The target was an SRPBCC family protein from Streptomycetaceae.

Target sequence: MCATQITSKTLWNHGQYRIDVENPDPGGRAGQLHFQDQGNKGAKYQYDFKTGKFEGLPRSIEKAVGNTPGFIGAIRKGLSALGEG

Starting antibody Fv (each chain numbered sequentially, with H: marking heavy-chain residues, L: light-chain residues and no prefix the target's): VH: QVQLQESGPGLVKPSETLSLTCTVSGYSISRGYWWGWIRQPPGKGLEWIGSIYYDGTTYYNPSLKTRVTISVDTSKNQFSLKLSSVTAADTAVYYCARLIRLYDYVFNGRLEYIDIWGQGTMVTVSS VL: QSALTQPPSASGSPGQSVTISCTGTSSDVLYGNSVSWYQQHPGKAPKLMIYEVSIRASGVPDRFSGSKSGNTASLTVSGLQAEDEADYYCSSHAINDRYVFGGGTKLTVL

All structures and binding effects here were computed rather than measured, and the predictions may be mistaken.

## Candidate 1

H:Thr57→Ser, in CDR-H2, was computed to be neutral, so the starting design remained the parent sequence. Serine kept the hydrogen bond to target Lys50 but lost threonine's packing against it, and H:Tyr27 lost its contact with Gly83. The threonine methyl group apparently contributed little.

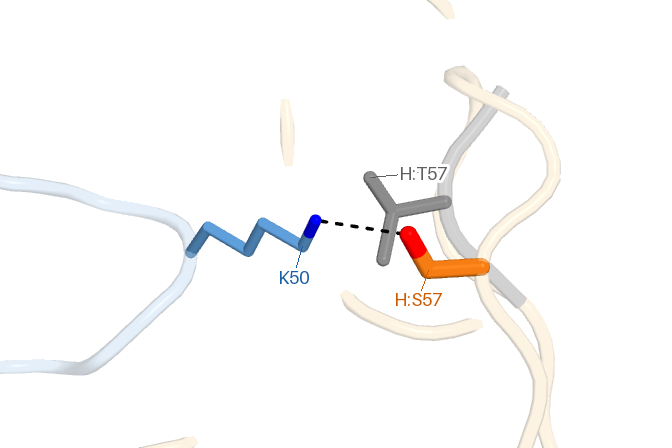
H:Thr57→Ser beside target Lys50, with the old side chain in gray, the new one in orange and target residues in blue. In every panel, a dashed line is a polar contact in that particular model; the text follows the consensus of the predictions, so the two can differ.

## Candidate 2

The CDR-H3 replacement H:Tyr103→Phe made no appreciable computed difference and was not kept. Phenylalanine still lay against Lys53 and added a hydrogen bond between its backbone and that of Gly52. The tyrosine hydroxyl thus seemed dispensable.

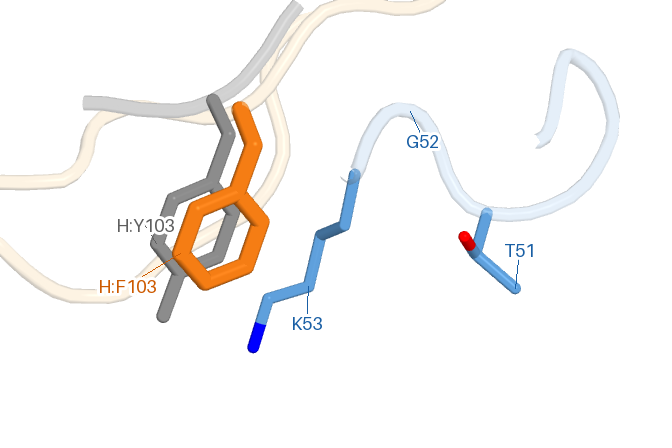
H:Tyr103→Phe with target Thr51, Gly52 and Lys53.

## Candidate 3

L:Tyr51→Lys, in the framework, was computed to be neutral and was set aside. Tyrosine had hydrogen-bonded to Arg76 and rested against it. Lysine kept the packing but lost the bond and brought two positive charges together, so its tolerance suggested that little depended on this contact.

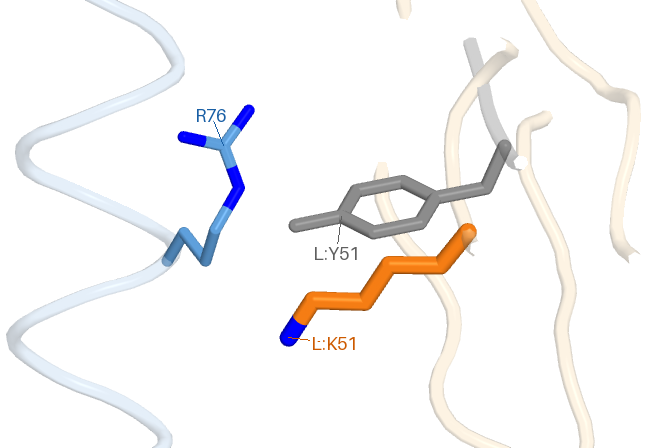
L:Tyr51→Lys next to target Arg76.

## Candidate 4

H:Asp55→Arg, in CDR-H2, was computed to be strongly unfavorable and was discarded. Aspartate had packed against Lys50 and formed a salt bridge with it, whereas the variant could not be placed reliably on the target. Reversing the charge probably turned an important attraction into repulsion.

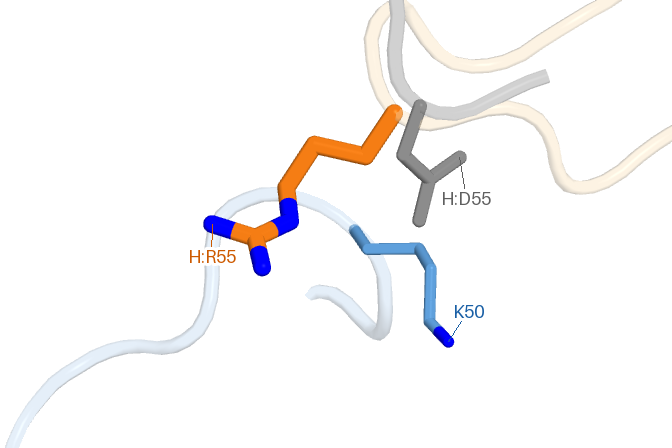
H:Asp55→Arg with target Lys50.

## Candidate 5

Together, H:Val106→Pro/H:Tyr113→Arg in CDR-H3 were computed to be neutral, leaving the parent sequence unchanged. Proline only grazed Asn67, where valine had packed, and arginine made no stable contact in place of tyrosine's hydrogen bond to Arg76. The binder also shifted: H:Arg101 lost its contacts with Lys50 and Thr51, and H:Tyr105 left Phe71. A new hydrogen bond from H:Tyr103 to Glu62 may have helped offset those losses.

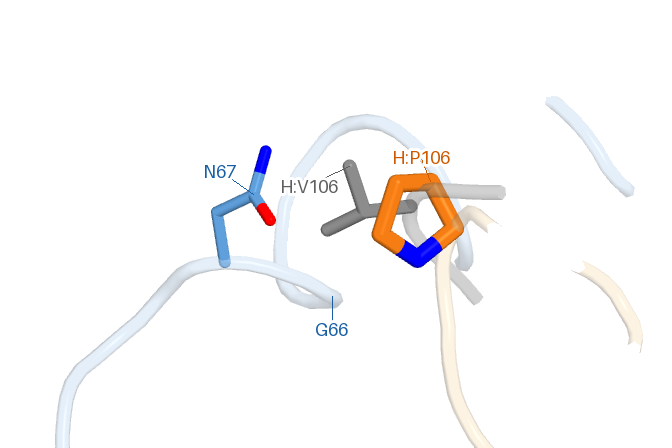
H:Val106→Pro near target Gly66 and Asn67.

## Candidate 6

The computed effect of H:Leu102→Tyr, in CDR-H3, was strongly unfavorable, and leucine stayed. It had packed against Arg76 on a target helix, but with tyrosine no dependable complex emerged. The longer, rigid side chain may not have fitted against that helix.

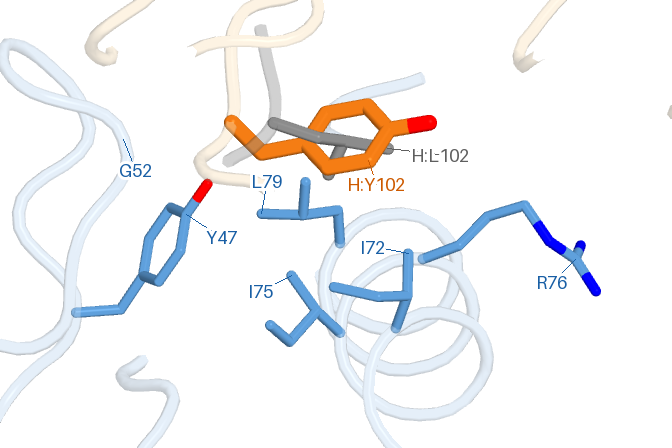
H:Leu102→Tyr among target Tyr47, Gly52, Ile72, Ile75, Arg76 and Leu79.

## Candidate 7

H:Tyr103→His was computed to be favorable and entered the parent sequence. Histidine packed against Gly52 as well as Lys53, while nearby H:Tyr105 gained a hydrogen bond to the Gly52 backbone and contact with Ile75. H:Tyr27 lost its packing with Gly83, and H:Arg101 its bond to the Lys50 backbone. Since phenylalanine had brought no benefit, histidine's smaller, polar ring may have been what let the loop settle more closely against the target.

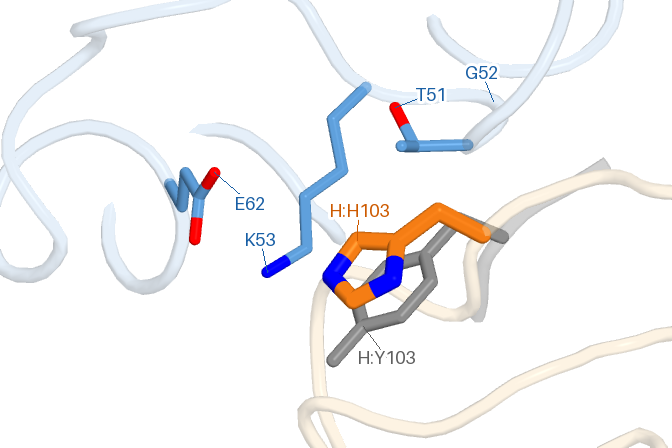
H:Tyr103→His with target Thr51, Gly52, Lys53 and Glu62.

## Candidate 8

In CDR-H2, H:Tyr53→Thr was computed to be strongly unfavorable and was dropped. Tyrosine had lain against Lys50, and the variant had no reliable binding position. An aromatic ring offers a broad face to the hydrocarbon part of a lysine, which short, branched threonine probably could not supply.

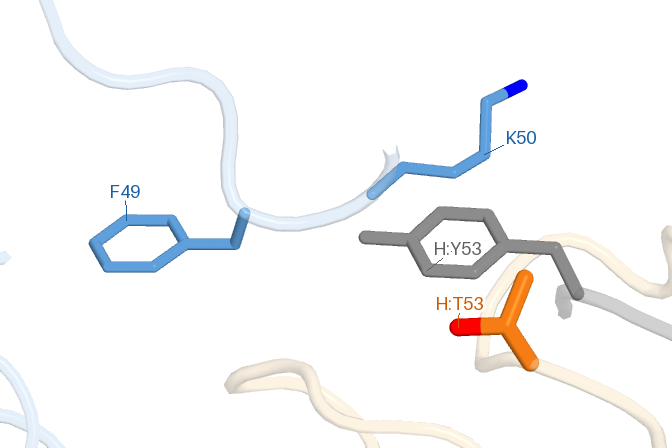
H:Tyr53→Thr beside target Phe49 and Lys50.

## Candidate 9

H:Tyr105→Lys, in CDR-H3, had a strongly unfavorable computed effect and was rejected. Tyrosine had nestled among Phe54, Glu62, Phe71, Ile72 and Ile75, hydrogen-bonding to the backbones of Gly52 and Phe54 and, through its own backbone, to Arg59. Lysine gave no trustworthy complex, plausibly because a flexible, charged side chain suited this largely hydrophobic pocket poorly.

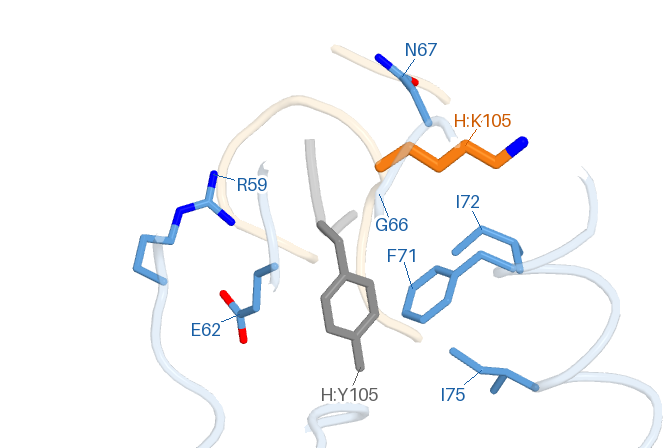
H:Tyr105→Lys overlaid on the parent's pose, with target Arg59, Glu62, Phe71, Ile72 and Ile75.

## Candidate 10

H:Tyr27→Trp, in CDR-H1, was computed to be neutral and was not carried forward. Tyrosine had only brushed Gly83, while tryptophan packed against both Gly83 and Glu84. Extra contact area alone seemed to offer little at the target's C-terminal tail.

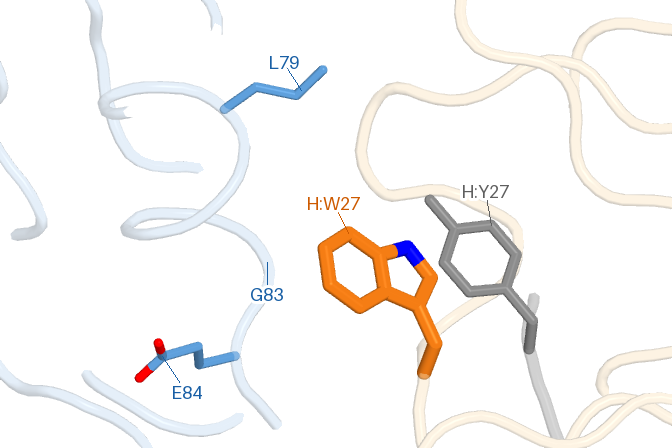
H:Tyr27→Trp near target Leu79, Gly83 and Glu84.

## Candidate 11

The pair H:Trp34→Phe/H:Tyr53→Asp was computed to be strongly unfavorable, and neither was retained. Both original rings had packed against Lys50, with the CDR-H1 tryptophan also hydrogen-bonding to its backbone. The variant could not be positioned with confidence, perhaps because the aromatic enclosure of that lysine was broken. Losing H:Tyr53 alone had already been costly, so the effect of H:Phe34 remained unknown.

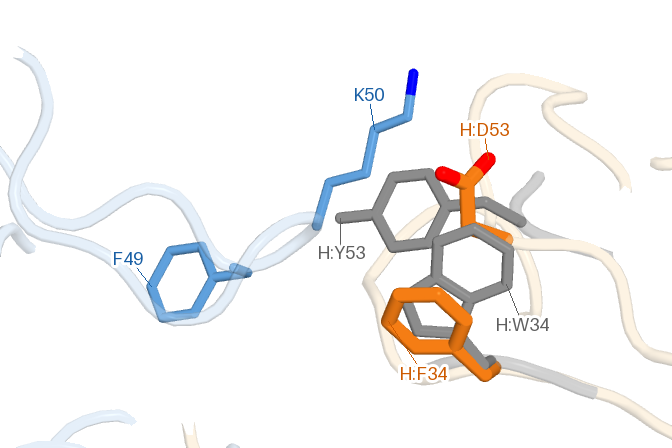
H:Trp34→Phe/H:Tyr53→Asp overlaid on the parent's pose, with target Phe49 and Lys50.

## Candidate 12

With H:Tyr33→Gln in CDR-H1, the computed outcome was essentially unchanged and the parent sequence stood. Tyrosine had made no lasting target contact, whereas glutamine hydrogen-bonded to both the backbone and side chain of Glu84. Elsewhere, H:Val106 lost contact with Gly66. The new bonds may have done little more than replace bonds to water.

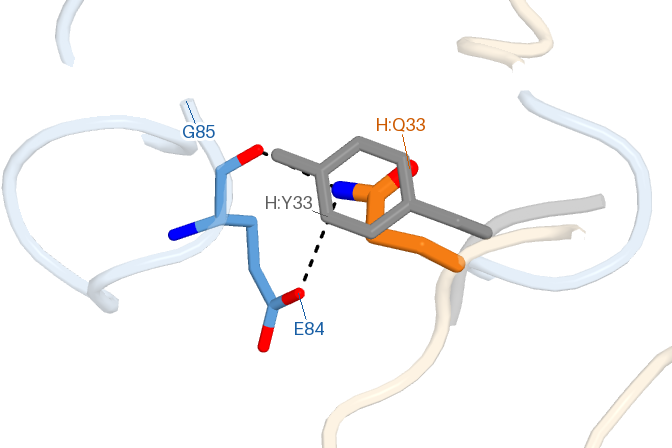
H:Tyr33→Gln with target Glu84 and Gly85.

## Candidate 13

H:Arg101→His, in CDR-H3, was computed to be neutral and was not adopted. Arginine had only skimmed Tyr47, Lys50, Thr51 and Gly52. Histidine hydrogen-bonded to the Lys50 backbone, while H:Tyr27 gained a bond to the Gly83 backbone and H:Tyr33 packed against Gly85. The contacts did not explain why these gains brought no benefit.

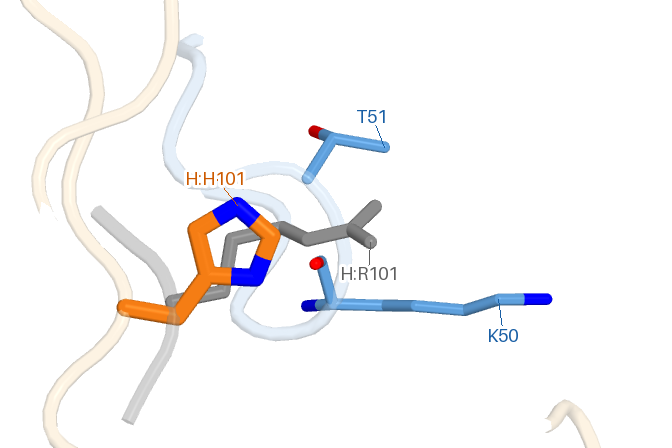
H:Arg101→His beside target Lys50 and Thr51.

## Candidate 14

H:Tyr105→Leu was computed to be strongly unfavorable, so tyrosine remained. As with lysine, no convincing bound arrangement was found. Hydrophobicity alone therefore seemed insufficient: leucine lacked both the flat ring that had packed in the pocket and a hydroxyl to reach the backbones of Gly52 and Phe54.

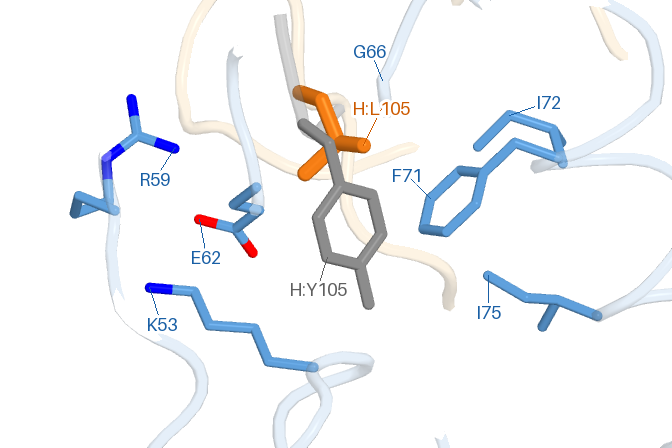
H:Tyr105→Leu among target Lys53, Arg59, Glu62, Phe71, Ile72 and Ile75.

## Candidate 15

The computed result for H:Tyr53→Met was unfavorable, and it was not kept. Methionine preserved packing with Lys50 and added Phe49, but H:Thr57 no longer packed against Lys50, and H:Tyr105 lost its contacts with Arg59 and Ile75. New contacts from H:Tyr27 to Gly83 and H:His103 to Gly52 did not compensate. Methionine cost less than threonine, suggesting that a long nonpolar side chain could partly stand in for the ring.

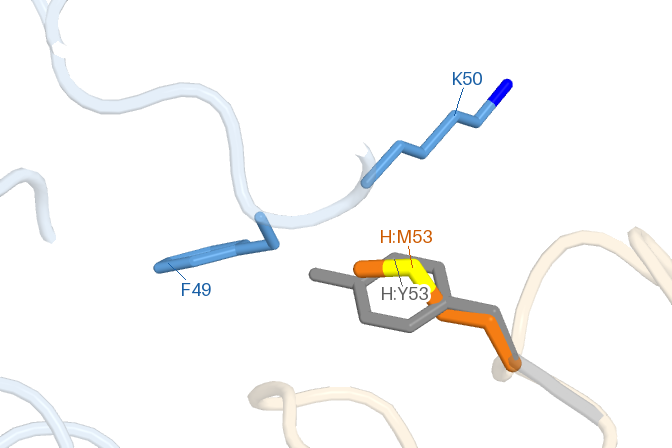
H:Tyr53→Met with target Phe49 and Lys50, the parent binder overlaid on the new pose.

## Candidate 16

H:Tyr33→Arg was computed to be favorable and joined H:His103 in the parent sequence. Where tyrosine had lacked a stable contact, arginine packed against Glu84, hydrogen-bonded to its backbone and formed a salt bridge with it. Glutamine had also bonded to Glu84, and both variants lost the H:Val106 contact with Gly66, so arginine's charge and reach probably made the difference.

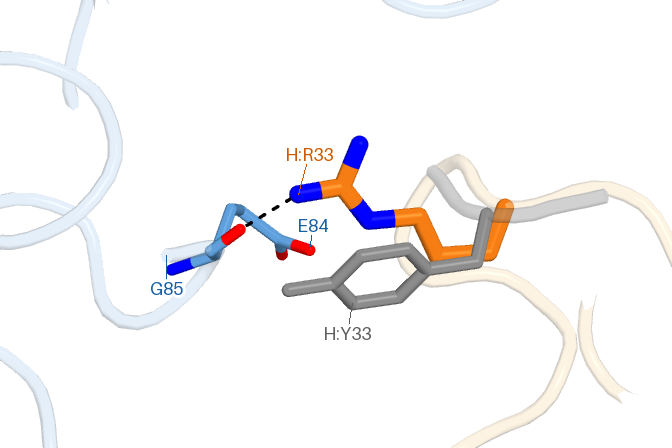
H:Tyr33→Arg with target Glu84 and Gly85.

## Candidate 17

Combining H:Arg31→Phe/H:Phe107→Thr was computed to be unfavorable, and both were discarded. In CDR-H1, H:Arg31 had packed and formed a salt bridge with Glu84 and hydrogen-bonded to the Leu82 backbone; phenylalanine merely brushed Gly27 and Glu84. In CDR-H3, H:Phe107 and H:Thr107 alike hardly reached Arg59. Elsewhere, H:Val106 left Asn67, while H:His103 gained a backbone bond with Gly52 and L:Tyr51 packed against Arg76. Losing the arginine was the likelier cause, though neither replacement was tested alone.

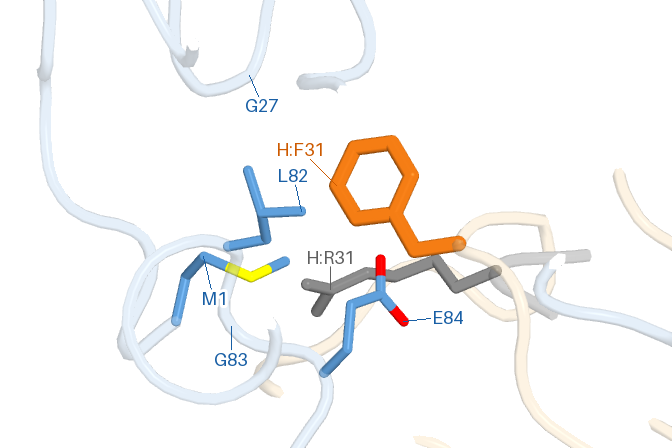
H:Arg31→Phe near target Gly27, Leu82, Gly83 and Glu84.

## Candidate 18

H:Ile100→Arg/H:Asn108→Gly, both in CDR-H3, were computed to be favorable together and were carried forward. Isoleucine had made no persistent contact, whereas arginine hydrogen-bonded to the backbones of Glu84 and Gly85. Glycine gave up most of asparagine's contact with Arg59. H:His103 also gained a hydrogen bond to Glu62, and H:Arg33 lost its packing with Glu84 but kept the salt bridge. Arginine may have secured the acidic tail, or glycine may have relaxed the loop; their contributions could not be separated.

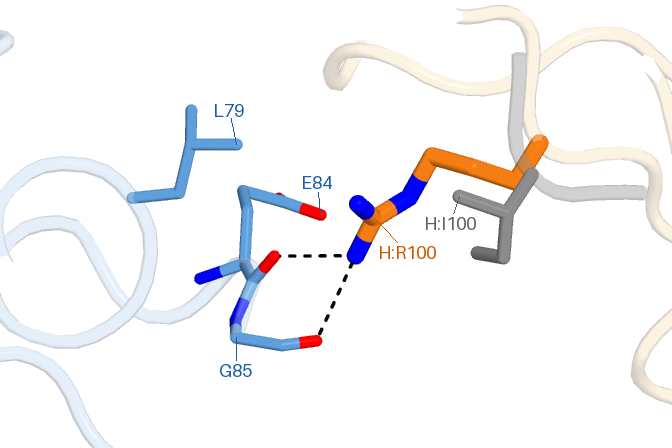
H:Ile100→Arg with target Leu79, Glu84 and Gly85.

## The resulting design

Candidate 18 was the best overall, carrying H:Tyr33→Arg/H:Ile100→Arg/H:Tyr103→His/H:Asn108→Gly with an unchanged light chain. It was computed to be far more favorable than the starting design, although confidence in its predicted interface was moderate.

Final sequence: VH: QVQLQESGPGLVKPSETLSLTCTVSGYSISRGRWWGWIRQPPGKGLEWIGSIYYDGTTYYNPSLKTRVTISVDTSKNQFSLKLSSVTAADTAVYYCARLRRLHDYVFGGRLEYIDIWGQGTMVTVSS VL: QSALTQPPSASGSPGQSVTISCTGTSSDVLYGNSVSWYQQHPGKAPKLMIYEVSIRASGVPDRFSGSKSGNTASLTVSGLQAEDEADYYCSSHAINDRYVFGGGTKLTVL

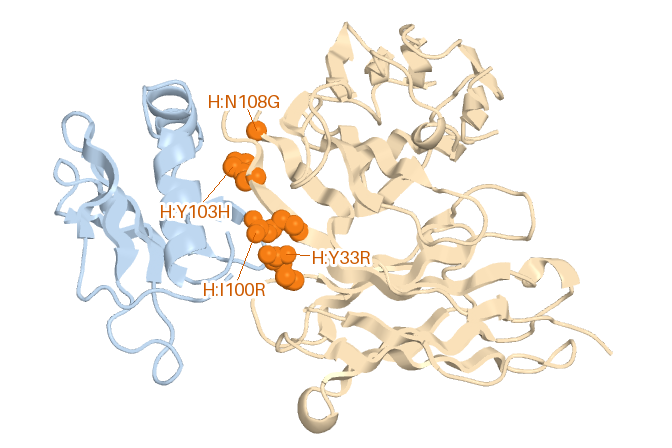
The whole final complex, with the target in pale blue, the binder in pale orange and side chains that differ from the start as orange spheres.

## What the predictions favored

The predictions favored a heavy-chain interface built on three sites. At the pocket lined by Phe54, Phe71, Ile72 and Ile75, they favored H:Tyr105, with a ring for packing and a hydroxyl for the target backbone, supported by a small, polar ring at H:103. Around Lys50, they favored an aromatic side chain at H:53 and a negative charge at H:55, alongside H:Trp34 and a small hydroxyl-bearing residue at H:57. At the Glu84–Gly85 tail, they favored long, positively charged side chains, most clearly H:Arg33. The evidence for H:Arg31, and for H:Arg100 with H:Gly108, came only from paired replacements.

The changes to avoid, on these predictions, were lysine or leucine at H:105, nonaromatic residues at H:53, a positive charge at H:55 and a bulky tyrosine in place of H:Leu102. Added packing or uncharged hydrogen-bonding side chains at the tail brought no predicted gain by themselves.